Student: The surface in question spans helices, strands and loops of a bacterial HTH merR-type domain-containing protein, and a nanobody covers it.

The target sequence is MRTYSISEAARLLGVDRRTLHRWIRNKLVPEPAVQVISGVRLRFWSEADLAKLRRHKAARYWGKGKRTKTKGQRDD

The starting nanobody is QVQLQESGGGLVQAGGSLRLSCAASGRLSSDAIMGWFRQAPGKEREFVAAIELIDGTTYDADSVKGRFAISRDNAKNTVYLQMNSLKPEDTAVYYCAAGDDIVLMVTLAKVDYWGQGTQVTVSS

Backbone model:
């Protein structure tokens, strides 16, 4: 089945790689599976995973996006 | 344009260590990936290690895992390759490289910038 590197997913979703790495780190999306290519461990999402990424992106646009901060607060 | 300049190569005995440096001049994006390839005589250029400048995520080839460590100093736009427990088969020209897609870099499908290379020779 088709798999997608983190860079491919970023291009397809219109989301930068830093954001995708943050979603992975914070467990907001499925962990991409490891494949070994040329002796290097690389990470890929399935088509089903990509669908979950798209839903997560859509929920962020329609959900709470504003961070609440104490002391030195900035609006985002 | 970005220019990559390697340094730190040389002759070393097997079991020894070297530290390679690569300084980038010009503007790399904050999410660039910098790394190292090597090419031994008569062989294809091969991936060694890379690091994502934005968060320090590293990648290394199985052939160097546990012996080589890549690191970065973003303030100096420089990456380092610490090479320990060197073997004669590590003898090669080592090239600094930069790109934006680790899969395309590892497969040599797309590398945006190459350095000039620095010779590492490991005697037995």
């Amino acid at each position: 089945m088709r798999t997608y590197s983190i860079s491919e997913a970023a291009r397809l979703l219109g989301v930068d790689r830093r954001t995708l790495h943050r979603w992975i780190r914070n467990k907001l999306v499925p962990e991409p599976a490891v494949q070994v290519i040329s002796g290097v461990r690389l990470r890929f999402w399935s088509e089903a995973d990509l669908a979950k990424l798209r839903r997560h992106k859509a929920a962020r646009y329609w959900g709470k996006g504003k961070r609440t901060k104490t002391k030195g607060q900035r609006d985002d | 344009q970005v220019q990559l300049q390697e340094s730190g190569g040389g002759l070393v005995q097997a079991g020894g260590s070297l530290r390679l440096s690569c300084a980038a001049s010009g503007r790399l994006s904050s999410d660039a990936i910098m790394g190292w390839f090597r090419q031994a005589p008569g062989k294809e250029r091969e991936f060694v290690a890379a690091i994502e400048l934005i968060d320090g995520t590293t990648y290394d080839a199985d052939s160097v895992k546990g012996r080589f460590a890549i690191s970065r100093d973003n303030a100096k736009n420089t990456v380092y390759l610490q090479m320990n427990s060197l073997k004669p088969e590590d003898t090669a020209v080592y090239y600094c490289a930069a790109g934006d897609d680790i899969v395309l870099m590892v497969t040599l499908a797309k590398v945006d910038y190459w350095g000039q290379g620095t010779q590492v020779t490991v005697s037995s």

How should I read the comparisons?

Tutor: All structures and outcomes here are computed, with none measured by experiment. Each design is compared with the parent sequence, meaning the best so far. Numbering runs sequentially along each chain, with no antibody scheme.

Student: Binder I54 in CDR2 rests against target R18, and I102 in CDR3 against target L42. Are I to G at position 54 and I to N at position 102 likely to make the binder stickier?

Tutor: No, it is predicted to be far less sticky, and no reliable pose emerges. Both changes remove hydrophobic surface, a plausible cause, but their effects cannot be separated.

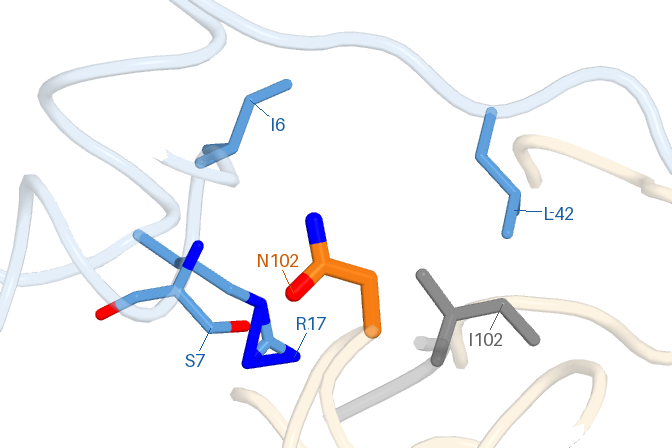
I to N at position 102 near target R17 and L42, with the old side chain gray, the new one orange and target residues blue. Here and below, any dashes link polar atoms that lie close in one sampled model; the description keeps to bonds found in a majority of the models.

Student: V106 in CDR3 sits against target V40 and L42. Suppose V to W at position 106 were introduced. What would happen to binding?

Tutor: It would probably weaken sharply. The binder cannot be placed with confidence. Tryptophan is hydrophobic too, but may be too bulky for the space beside these strand residues.

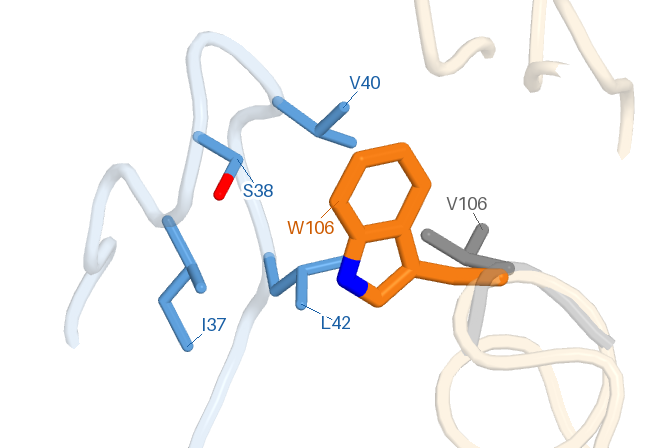
V to W at position 106, with target I37, V40 and L42.

Student: D31 in CDR1 hydrogen-bonds through its backbone to target R17, while D55 in CDR2 grazes target H21 and R25. Do D to W at position 31 and D to H at position 55 make a weaker binder?

Tutor: Yes, a much weaker one in the prediction. W31 keeps the backbone bond and lies against target D16 and R17. H55 meets R17, R18 and H21 and bonds to the R18 backbone, but binder I33 loses R17. Two larger rings may displace the binder despite the added contacts, though neither can be singled out.

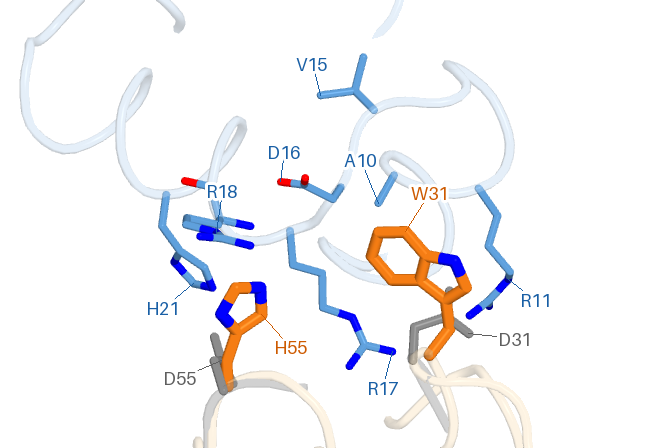
D to W at position 31 and D to H at position 55, with target D16, R17, R18 and H21.

Student: E52 in CDR2 forms a salt bridge with target R17 and a hydrogen bond with H21. Is E to N at position 52 an upgrade?

Tutor: No, it is a large predicted downgrade. N52 only brushes R17. Binder I33 and D100 also lose R17, and D101 loses target S7. Asparagine probably lacks both the charge and the reach to hold this region together.

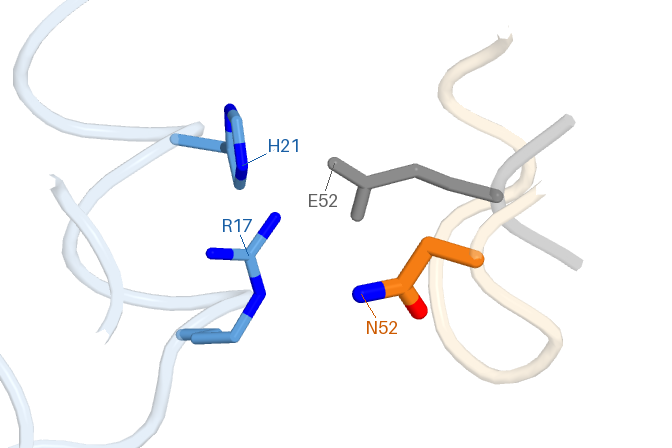
E to N at position 52, with target R17 and H21.

Student: D100 in CDR3 makes a backbone hydrogen bond to target R17. What does D to Q at position 100 do?

Tutor: Nothing notable; predicted binding holds steady and the parent sequence stays. Q100 makes the same bond, which presumably needs no particular side chain.

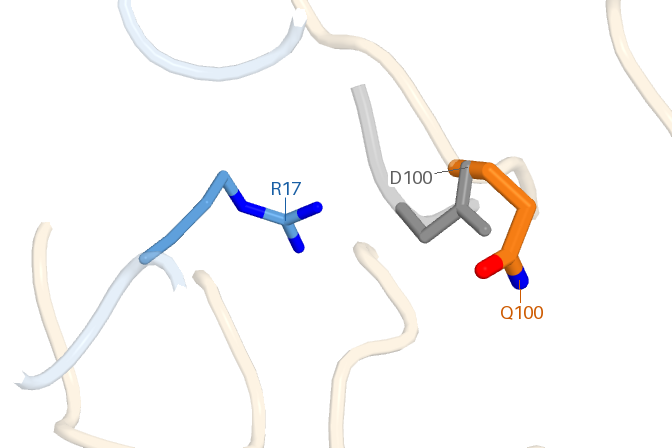
D to Q at position 100, with target R17.

Student: I33 in CDR1 leans on target R17. D101 in CDR3 touches target S7 and forms a salt bridge with R11. Will the target be bound less tightly after I to Y at position 33 and D to T at position 101?

Tutor: Yes, far less tightly by prediction, with no dependable pose. Tyrosine might crowd R17, and threonine cannot form the salt bridge. Either or both could be responsible.

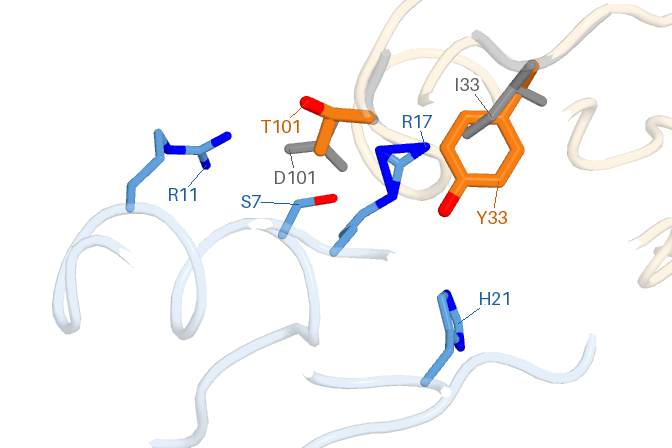
I to Y at position 33 and D to T at position 101, with target S7, R11, R17 and H21.

Student: L108 in CDR3 has no consistent contact with the target. Is L to G at position 108 likely to make the binder stickier?

Tutor: No, likely less sticky. G108 also stays clear of the target, and binder D100 gains a backbone bond to target S7, so the contacts do not explain the loss. Perhaps leucine supports the loop's shape.

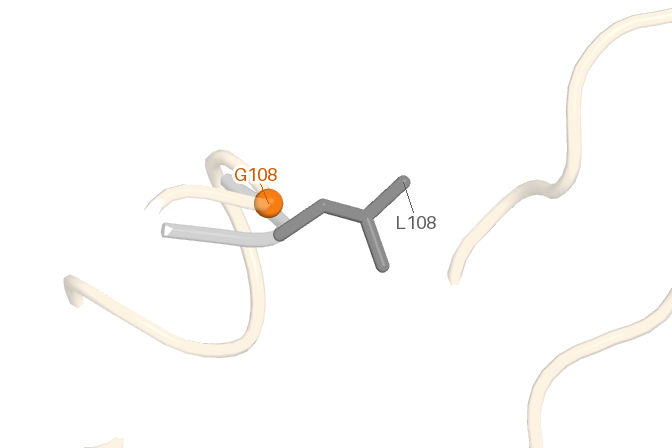
L to G at position 108, with no target residue near enough to show.

Student: Back to I33, which lies against target R17. Suppose we had I to V at position 33 alone. What would happen?

Tutor: Binding would probably weaken. V33 has no stable target contact, suggesting that isoleucine's extra carbon is needed to reach the arginine.

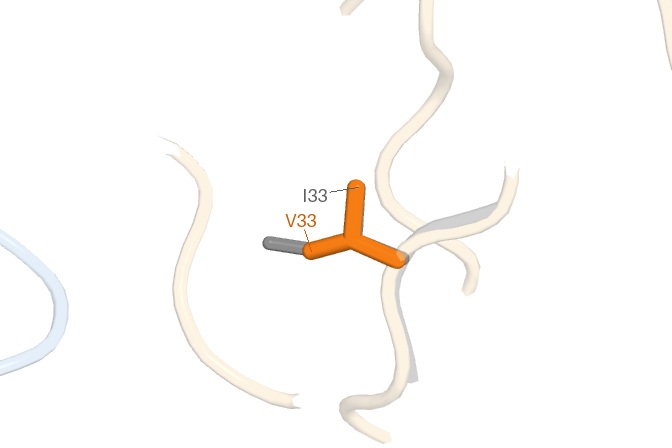
I to V at position 33, with no target residue close enough to draw.

Student: Does D to N at position 101, the residue touching target S7 and paired with R11, make a weaker binder?

Tutor: Yes, it is expected to be far weaker. N101 gives up both contacts and merely skims target E8. Asparagine is nearly the same shape as aspartate, which points to the missing charge.

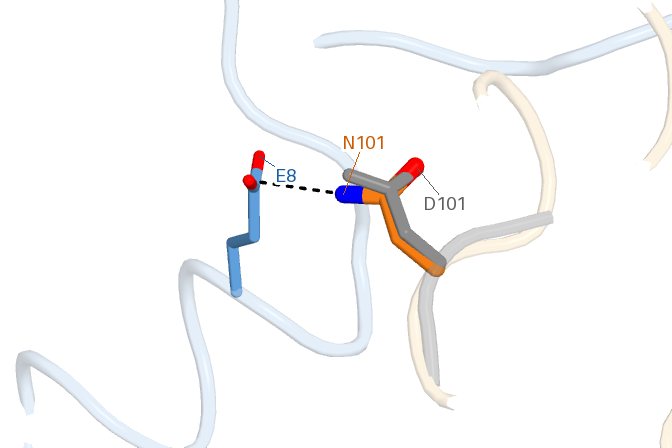
D to N at position 101, with target E8.

Student: Is D to E at position 101, at that same contact with target S7 and R11, an upgrade?

Tutor: No, it is a predicted downgrade, though a milder one. E101 keeps both contacts, but binder I33 loses target R17, V106 loses target L42, and framework K65 comes near the similarly charged target R41. The longer side chain seems to preserve the bridge at the cost of shifting the binder.

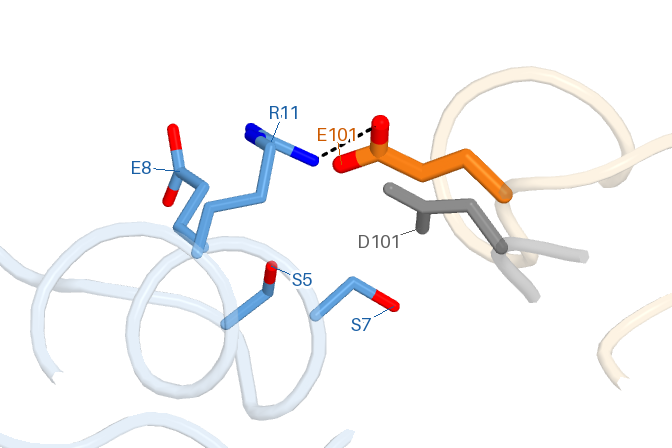
D to E at position 101, with target S7 and R11.

Student: V103 in CDR3 nestles against target L42 and F44, while D101 holds S7 and R11. What do D to N at position 101 and V to F at position 103 do together?

Tutor: They greatly weaken modelled binding. N101 hydrogen-bonds to target E8, F103 keeps L42 and F44, and binder V106 gains target I37. However, binder I33, E52 and I54 lose contacts with target R17, H21 and R18, respectively. N101 alone is already very costly, so we learn only that phenylalanine does not rescue it.

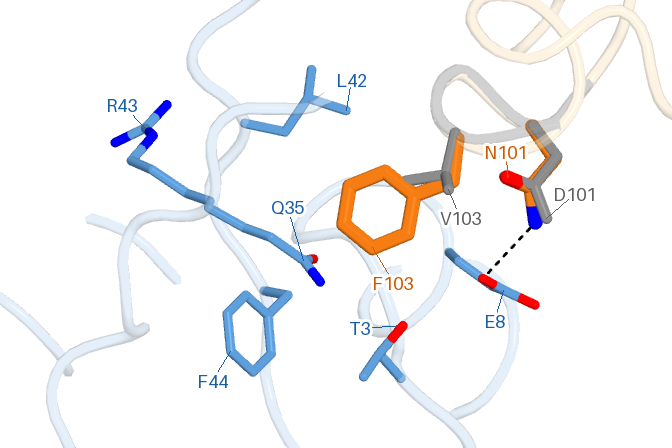
D to N at position 101 and V to F at position 103, with target E8, L42 and F44.

Student: D100 reaches target R17 through its backbone. Will the target be bound less tightly after D to W at position 100?

Tutor: No, about equally tightly in the model, and the parent sequence stays. The backbone bond survives, although binder V103 loses target L42. As with glutamine, the side chain appears to matter little.

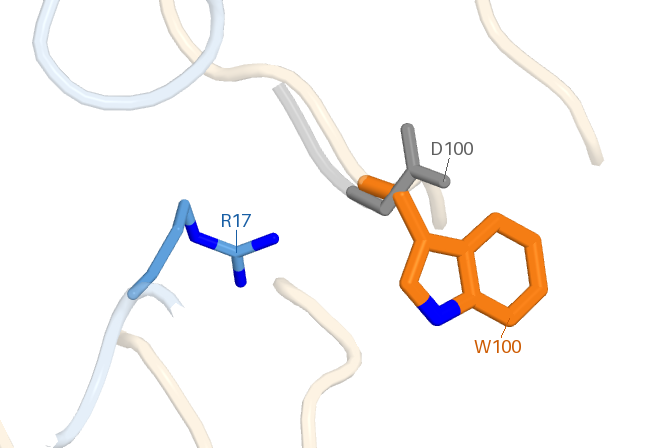
D to W at position 100, with target R17.

Student: Is E to Q at position 52, the partner of target R17 and H21, likely to make the binder stickier?

Tutor: No, likely less sticky, though less severely than with asparagine. Q52 still touches R17, and binder D55 takes over the salt bridge and the H21 bond. Yet binder D31, I33 and D100 all lose R17. Length seems to help, but the charge apparently works best at position 52.

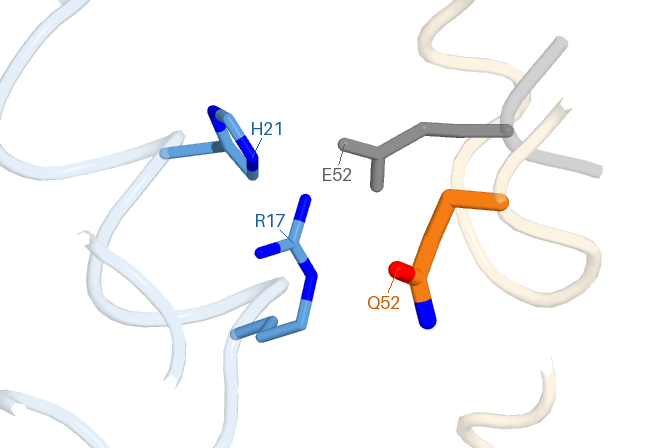
E to Q at position 52, with target R17 and H21.

Student: Suppose D to A at position 101 were introduced, where aspartate meets target S7 and R11. What would happen to binding?

Tutor: It would probably fall steeply, and no trustworthy pose is found. This fits the other changes here: R11 seems to need an acidic partner.

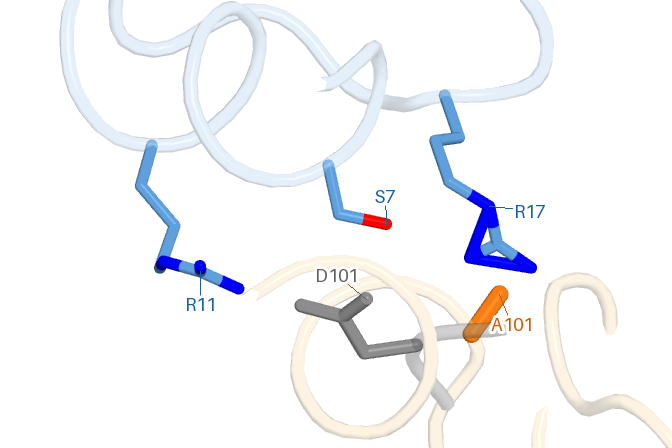
D to A at position 101, with target S7, R11 and R17.

Student: D55 makes only glancing contact with target H21 and R25. Does D to S at position 55 make a weaker binder?

Tutor: No, a stronger one is predicted, and this design becomes the parent sequence. S55 settles against H21. A small neutral side chain may fit better than a charge that has no firm partner.

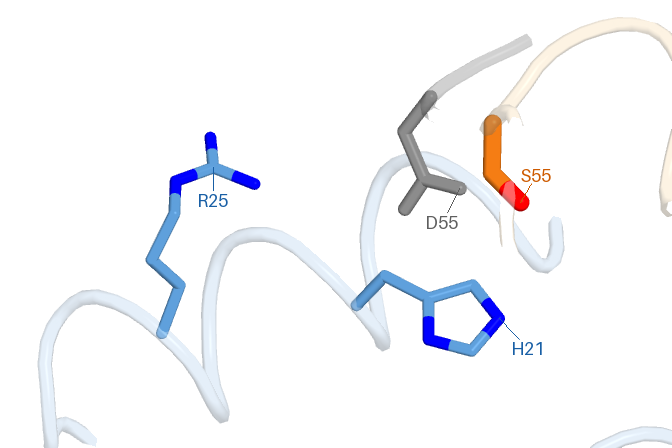
D to S at position 55, with target H21 and R25.

Student: In this parent sequence, A32 in CDR1 just brushes target R17, and T57 in CDR2 rests on target H21. Are A to P at position 32 and T to S at position 57 an upgrade?

Tutor: Yes, a predicted upgrade, and both join S55 in the parent sequence. P32 still only brushes R17, but binder D31 gains a salt bridge to R17 and a bond to its backbone. S57 keeps the H21 contact and adds a hydrogen bond, while S55 leaves H21. Proline may brace CDR1, and serine may aim its hydroxyl better, but neither change is tested alone.

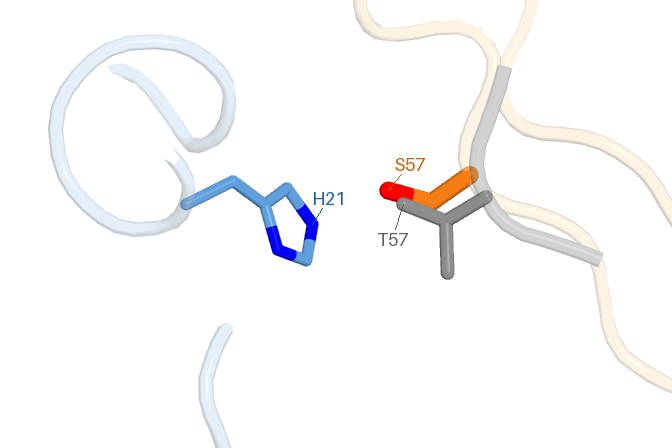
T to S at position 57, with target H21.

Student: S55 now lies against target R18. What does S to R at position 55 do?

Tutor: It weakens predicted binding. R55 touches and hydrogen-bonds to target H21, but approaches the positive target R43. Binder E52 loses its contact and salt bridge with R17, and D31 loses its bond to the R17 backbone. A long cation probably suits this arginine-rich surface poorly.

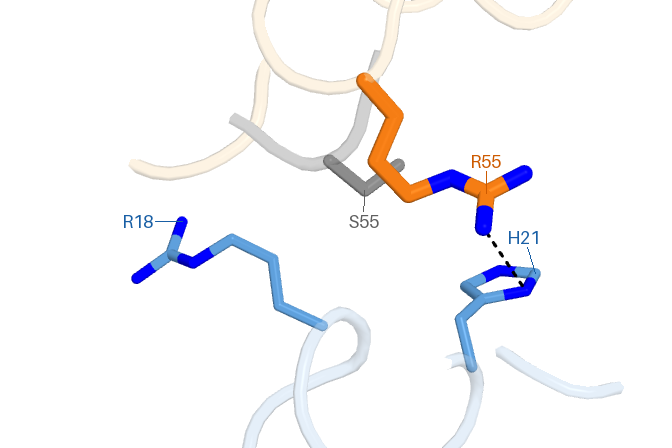
S to R at position 55, with target R18 and H21.

Student: P32 hardly meets target R17. Will the target be bound less tightly after P to L at position 32?

Tutor: Yes, less tightly according to the model. L32 is just as marginal a contact, but binder D31 loses its bond to the R17 backbone, S57 no longer rests on H21, and S55 moves from R18 to H21. Proline therefore seems to act through loop shape.

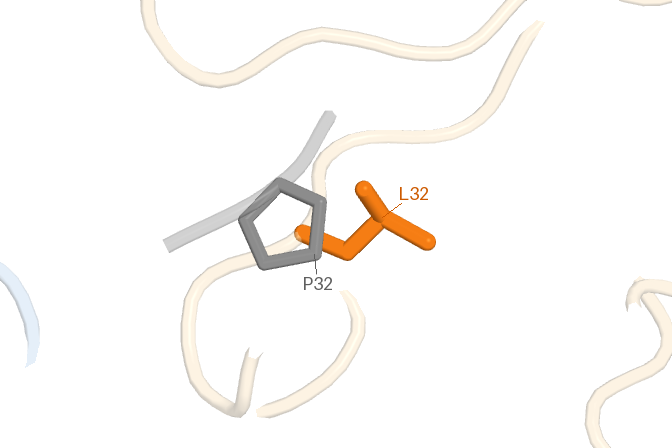
P to L at position 32, with no target residue in drawing range.

Student: Which design is best overall?

Tutor: The one carrying A to P at position 32, D to S at position 55 and T to S at position 57. It is predicted to bind better than the start, with a confidently modelled interface.

Its sequence is QVQLQESGGGLVQAGGSLRLSCAASGRLSSDPIMGWFRQAPGKEREFVAAIELISGSTYDADSVKGRFAISRDNAKNTVYLQMNSLKPEDTAVYYCAAGDDIVLMVTLAKVDYWGQGTQVTVSS

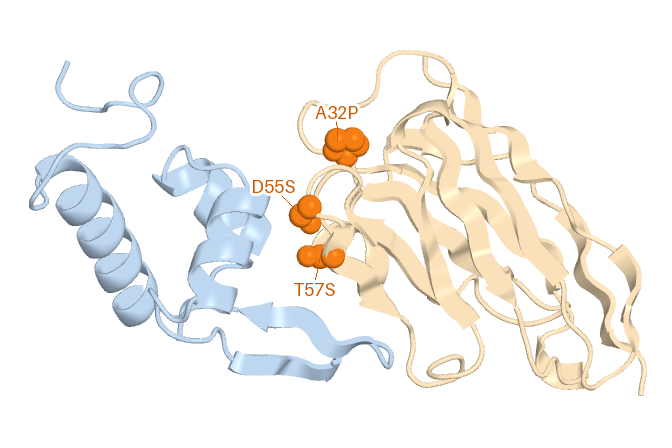
The final complex, with the target pale blue, the binder pale orange and the changed side chains as orange spheres.

Student: So what does this target want from a binder?

Tutor: The predictions favor well-placed acids facing its helical arginines: E52 for target R17, joined by D31, and D101 for target R11. They favor I33 against R17, proline at 32, and small polar serines at 55 and 57 near target R18 and H21, where I54 also touches R18.

On the strands, the best design sets binder I102, V103 and V106 against the hydrophobic patch of target V40, L42 and F44. Framework F47 and D62 meet target V40 and G39, though neither is varied. Position 100 works through its backbone and tolerates quite different side chains.

The predictions argue against neutralizing 52 or 101, lengthening 101, shortening 33, or placing tryptophan at 106, arginine at 55 or glycine at 108.